# Binder variants against BolA-like protein 1

Target, BolA-like protein 1 from leotiomyceta: MASTSNTPVENTIREKITAALAPSTLVIRNDSHLHAHHEPMRGSASKETHFHVTITSALFQSKMQPARHRMVYSLLKEEMSREDGIHALQLKTRTPEEEVREKERRAAQAQA

Starting minibinder, 73 residues: RPPRYRTIEFEAEDEDGNPYDVLLFYEDGILVAVIIFSRRLGESVMRRMRGRVPSGREFYRRFFLRLVREYFQ

Predicted structure:
Amino acid sequence: MASTSNTPVENTIREKITAALAPSTLVIRNDSHLHAHHEPMRGSASKETHFHVTITSALFQSKMQPARHRMVYSLLKEEMSREDGIHALQLKTRTPEEEVREKERRAAQAQA
Amino acid sequence: RPPRYRTIEFEAEDEDGNPYDVLLFYEDGILVAVIIFSRRLGESVMRRMRGRVPSGREFYRRFFLRLVREYFQ
Repeated sequence: MASTSNTPVENTIREKITAALAPSTLVIRNDSHLHAHHEPMRGSASKETHFHVTITSALFQSKMQPARHRMVYSLLKEEMSREDGIHALQLKTRTPEEEVREKERRAAQAQA
Repeated sequence: RPPRYRTIEFEAEDEDGNPYDVLLFYEDGILVAVIIFSRRLGESVMRRMRGRVPSGREFYRRFFLRLVREYFQ
């Protein structure tokens, strides 16, 4: 029985982000199923139109969030432009220091 | 000659008064993406757009509040 793990858009996101931003954390979530009511869906398991991407990279240091998001949008412009590509991209961007601070806040909150 | 890329930025609020930054991204004079950023949540959504340029009121009613609800709540 053949594998059905064919995710070319996700793979392209990973390759481009890794090459350009050298992330210490990169989480890519395909959210297309949560948005099916916005577009016609067929029974394909490979629908790849809506993504939530979390990126931790030192290259974001000293950049405000709009600049960080412009970097990511520019990297993925072709995938955002194709008819069968990305329709929506939700981003969370942080530096390694911001990630550590977030972990510390969550740990402190859990002990309150 | 007009630049290939242009951005229009402004602040907006949802129904509860939460602030957002909104970026309208144009390529060759065509609105191609809307980016809505929540500083409170540290997240944004980029949604591609095709078609006519929304006016301020049309953008708010048809696109902004819908995108906020769809992606942040």

The site centres on a target strand spanning A88 to K92, which pairs with binder strand 4 through backbone hydrogen bonds. On one side lies a helical surface bearing target Q65, H69, Y73 and M80. Target H35, in a loop, meets the binder's helix.

All structures and outcomes here are computed predictions, with no experiment behind them. Each candidate is built on and compared with the current lead, initially the starting design, and every replacement is in the binder.

## 1. L23T

L23T gives a large predicted loss. Binder L23, in strand 2, only grazes target R70, while threonine holds no lasting contact and the binder docks differently. So light a contact does not explain the loss; leucine may instead support the binder's own fold.

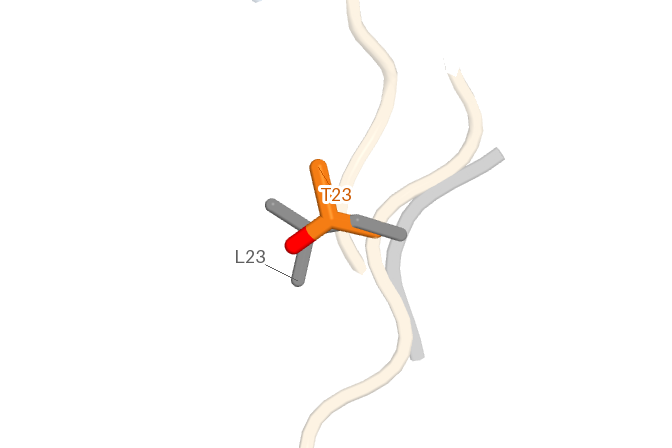
L23T with the old binder overlaid on the new pose, old side chain gray and new orange; target residues, blue in close-ups, are too distant to appear. Throughout, dashed lines are the polar contacts of just the one model drawn; the text counts only contacts that most of the models share.

## 2. F25S+F72A

The pair F25S+F72A is predicted to weaken binding. Binder position 25, in strand 2, has no stable target contact with either side chain, and helix position 72 gives up a faint contact with target Q90. Removing the aromatic rings may loosen internal packing, though their effects cannot be separated.

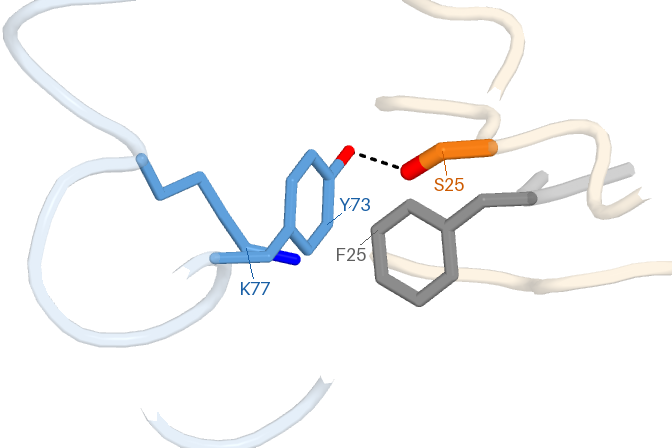
F25S with target Y73 and K77.

## 3. R66Q

Predicted binding is improved by R66Q, and this candidate becomes the current lead. Neither arginine nor glutamine at this helix position engages the target consistently, so the contacts leave the gain unexplained.

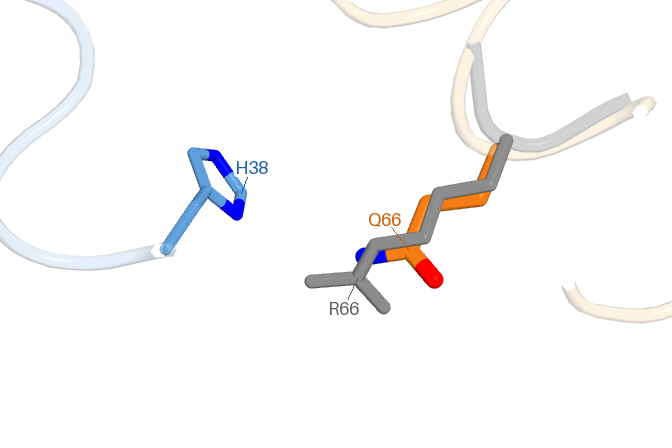
R66Q with target H38.

## 4. L23T

Repeated on the lead carrying R66Q, L23T has a strongly negative predicted effect. The marginal contact with target R70 disappears, the binder shifts, and binder Y71 no longer rests against target H50. The repeat suggests that a small, polar side chain cannot fill leucine's structural role.

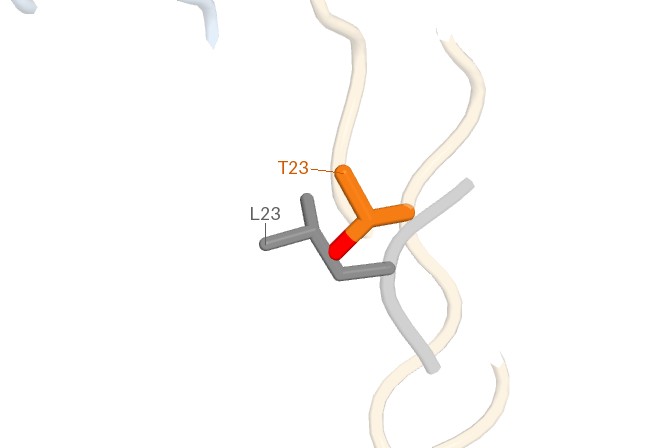
L23T with the old binder overlaid on the new pose and no target residue in range.

## 5. M46R

M46R is expected to hurt binding severely. In strand 4, binder M46 lies against target Y73 and M80 while its backbone pairs with target L89. With arginine, the binder cannot be placed reliably. A plausible cause is the cost of burying a charge on this largely hydrophobic patch.

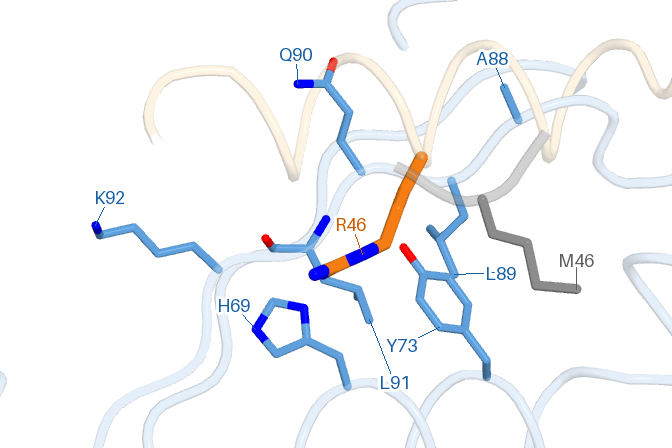
M46R superimposed on the lead's pose, with target residues including H69, Y73 and L89.

## 6. G42L+R48A

A large predicted loss follows G42L+R48A. Both positions are in strand 4: binder G42 skims target Q65, H69, L91 and K92, and binder R48 hydrogen-bonds to target H87 and the backbone of target R82 and E83. The candidate has no dependable docking arrangement. Crowding by leucine, removal of arginine's hydrogen bonds, or both could be responsible.

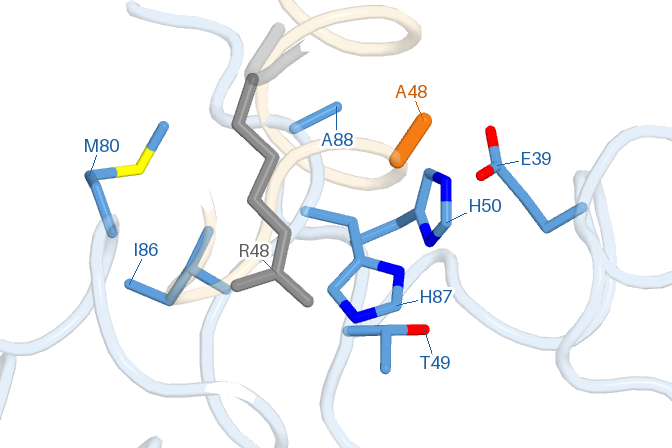
R48A superimposed on the lead's pose, with target residues including M80, I86 and H87.

## 7. F37A+R48L

Predicted binding is sharply reduced by F37A+R48L. In strand 3, binder F37 sits against target Q65 and H69, which alanine hardly reaches. Leucine at binder position 48 meets target M80 but lacks arginine's hydrogen bonds to the target loop. New packing between binder L23 and target P66 apparently cannot compensate, and neither replacement can be blamed alone.

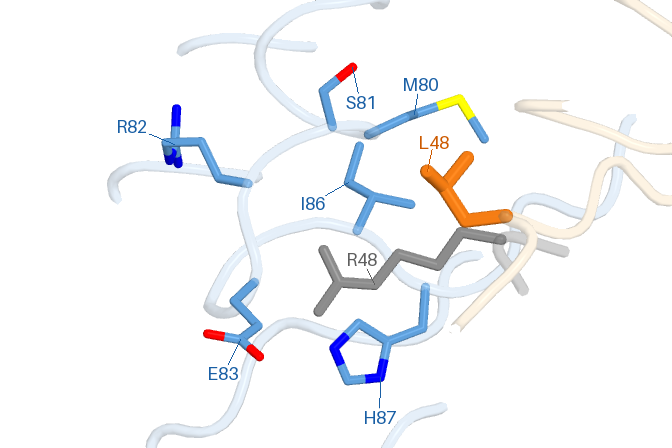
R48L with target M80, S81, R82, E83, I86 and H87.

## 8. M46I+F72T

For M46I+F72T, the predicted effect is negative. Isoleucine keeps the strand pairing and packs against target L89 and L91 as well as Y73 and M80, but the backbone hydrogen bond to target Y73 is lost. Threonine drops the light contact with target Q90. Elsewhere, binder T7 bonds to target R70 and binder L23 meets target P66, so added contacts need not mean a better interface.

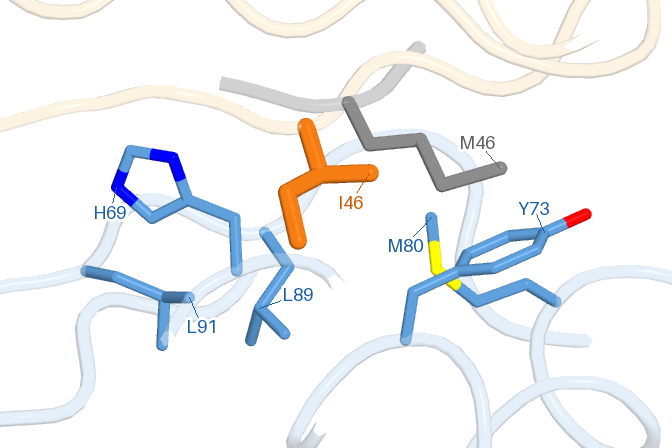
M46I with target H69, Y73, M80, L89 and L91.

## 9. E70K+F72N

E70K+F72N is predicted to weaken binding greatly. In the lead's helix, E70 hydrogen-bonds to target H35 and lies against target H35 and H38, while binder F72 brushes target Q90. The candidate's placement is uncertain. Lysine cannot accept a hydrogen bond from histidine as glutamate can, which may matter, although F72N could also contribute.

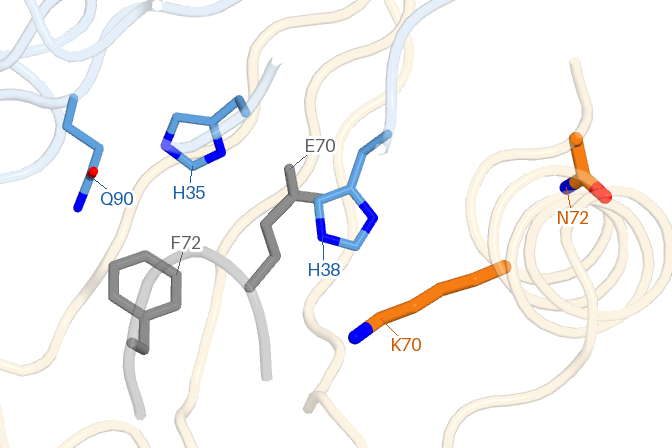
E70K+F72N superimposed on the lead's pose, with target H35, H38 and Q90.

## 10. E70T

On its own, E70T produces a large predicted loss. The contacts with target H35 and H38 vanish, and the binder adopts another pose. Threonine is polar but short and neutral, suggesting that these histidines favor glutamate's reach, its charge, or both.

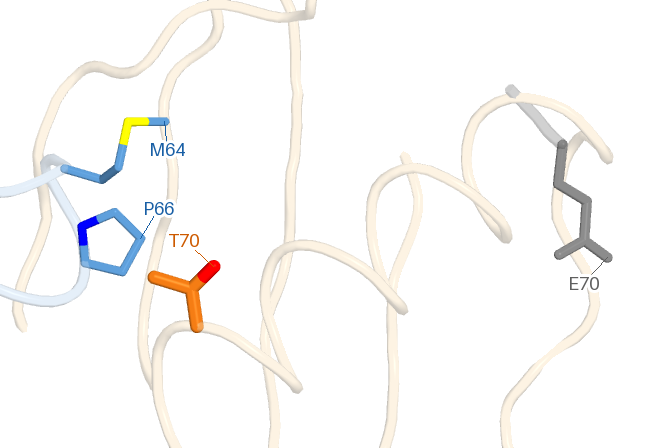
E70T with the old binder overlaid on the new pose, showing target M64 and P66.

## 11. E9Q+R50Y

The predicted effect of E9Q+R50Y is strongly negative. Binder E9, in strand 1, forms a salt bridge with target R70, whereas binder loop residue R50 only grazes target E83. No reliable complex emerges for the candidate. Neutralizing the glutamate is a reasonable explanation, but the tyrosine's effect is not ruled out.

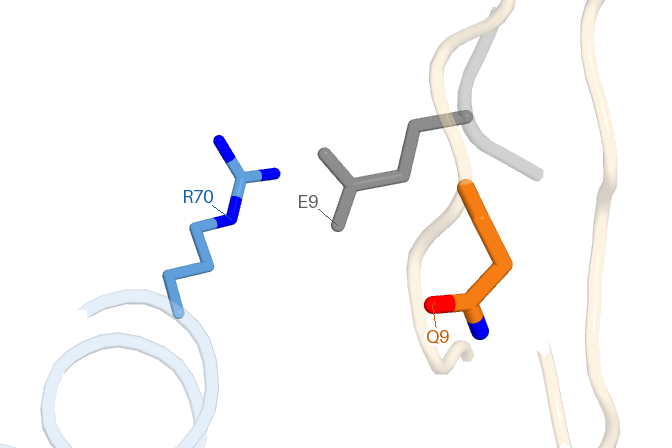
E9Q superimposed on the lead's pose, with target R70.

## 12. F37Q+G42S

F37Q+G42S is expected to hurt substantially. In the lead, both positions face target Q65 and H69, with binder F37 supplying the close packing; the candidate finds no convincing pose. Glutamine removes a flat aromatic surface and serine adds bulk where there may be little room, so either could be the cause.

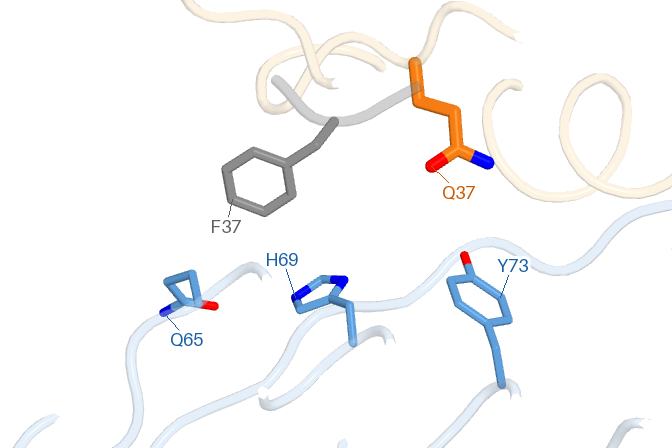
F37Q superimposed on the lead's pose, with target Q65, H69 and Y73.

## 13. M46Q

With M46Q, predicted binding is greatly reduced. The binder docks differently, and position 46 loses its packing with target Y73 and M80 along with its backbone pairing to target L89. Glutamine resembles methionine in length, so its polarity may be the difficulty, at least in this sequence background.

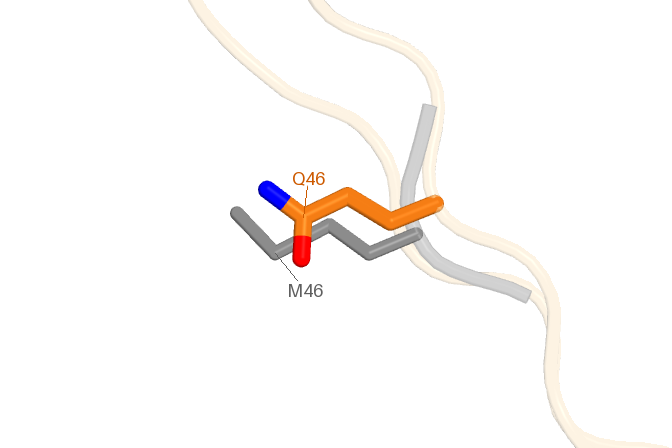
M46Q with the old binder overlaid on the new pose and no target residue near enough to draw.

## 14. Y71N

Y71N brings a large predicted loss. From the helix, binder Y71 nestles among target H35, H50, A88 and Q90, whereas asparagine makes only glancing contact with target H35 and Q90. Binder E70 also loses its hold on target H35. The ring probably both fills this surface and helps position its neighbour.

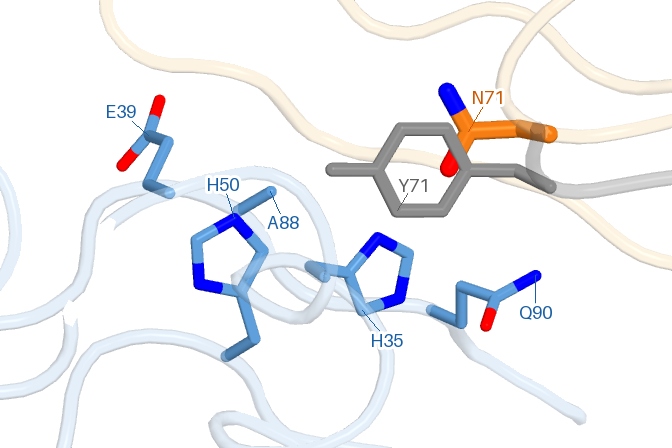
Y71N with target H35, E39, H50, A88 and Q90.

## 15. Y5Q

Y5Q is predicted to strengthen binding and joins R66Q in the current lead. At this strand 1 position, a hydrogen bond to target K77 gives way to a faint contact, while binder S44 gains a backbone hydrogen bond to target Y73. The benefit may therefore be indirect, through better seating of strand 4.

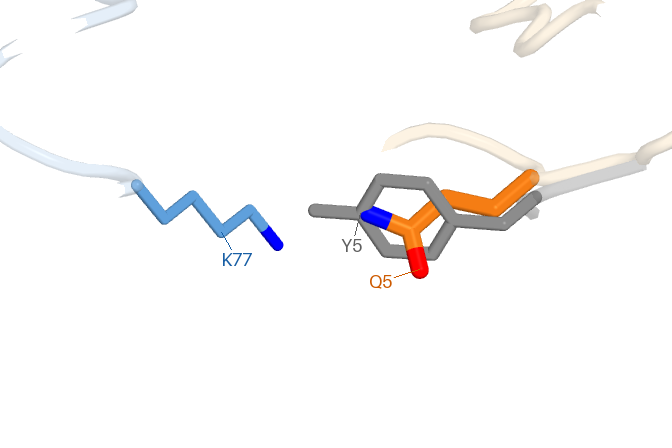
Y5Q with target K77.

## 16. R47I+P54R

R47I+P54R yields a predicted gain, and both replacements carry forward. Binder R47 packs against target A88, while isoleucine only brushes target H87 and A88. Binder loop position 54 has no persistent target contact before or after, but binder R48 gains packing with target E83. Isoleucine's preference for strands could steady this segment, although neither replacement is tested alone.

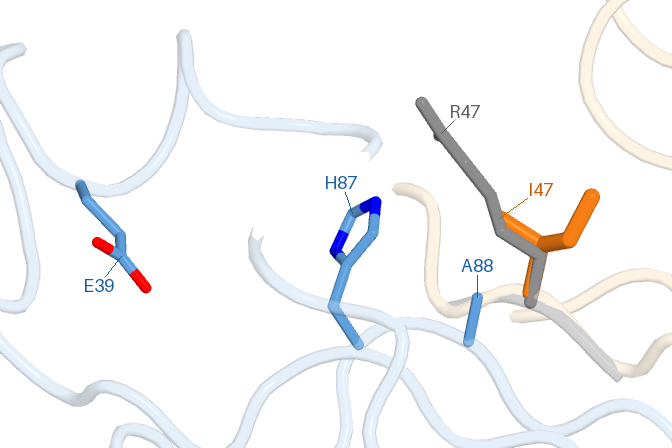
R47I with target E39, H87 and A88.

## 17. M46W

Predicted binding is essentially unchanged by M46W, so the current lead keeps methionine. Tryptophan preserves the backbone bonds and the packing with target Y73 and M80, and extends to target I86, H87 and A88. Binder R48 meanwhile loses its packing with target E83, which may offset the added surface.

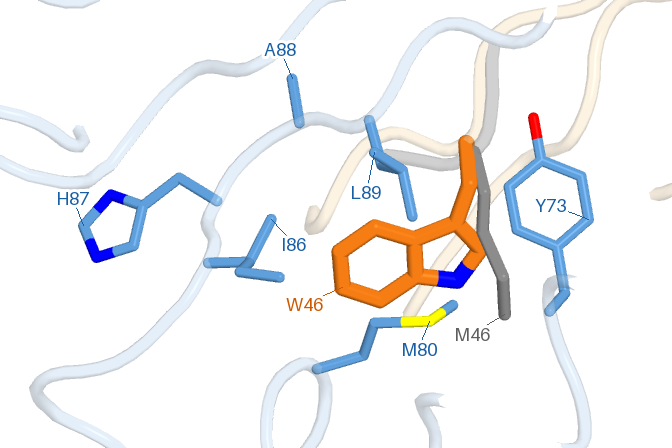
M46W with target Y73, M80, I86, H87, A88 and L89.

## 18. M46Q+Y71F

The predicted effect of M46Q+Y71F is about neutral, and the pair is not carried forward. Phenylalanine retains tyrosine's packing without the hydrogen bond to target H50. Glutamine now keeps methionine's contacts with target Y73, M80 and L89, unlike in candidate 13. The difference could come from Y71F or from the replacements adopted in between.

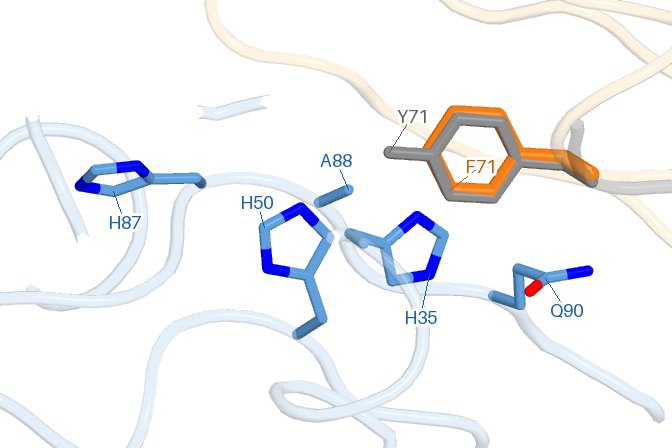
Y71F with target H35, H50, H87, A88 and Q90.

## Final design and interface preferences

The best design is Y5Q+R47I+P54R+R66Q, from candidate 16. It shows a large predicted gain over the start, and its interface is modelled with confidence.

Final sequence: RPPRQRTIEFEAEDEDGNPYDVLLFYEDGILVAVIIFSRRLGESVMIRMRGRVRSGREFYRRFFLQLVREYFQ

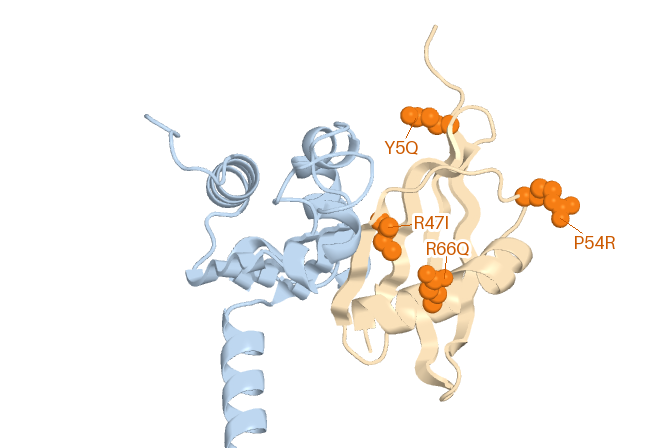
The final complex, with the target pale blue, the binder pale orange and side chains that differ from the start as orange spheres.

The predictions favor a binder strand that pairs, through S44 and M46, with target L91 and L89, flanked by a hydrogen bond from binder E43 to target H52. At binder position 46, methionine or tryptophan suits the patch formed by target Y73 and M80. Arginine is disfavored there, and glutamine is tolerated in only one of two backgrounds. On the binder's helix, the predictions favor glutamate at 70 for target H35 and an aromatic ring at 71 for target H35, H50, A88 and Q90.

Evidence from paired replacements is less direct, but it supports keeping binder R48 for the target loop, binder F37 and a small residue at 42 beside target Q65 and H69, and binder E9 opposite target R70. Threonine at binder position 23 is best avoided, despite leucine's minimal target contact. The predicted gains all come from positions at the edge of the interface or away from it, so the favored approach is to vary those while preserving the central pairing, packing and hydrogen bonds.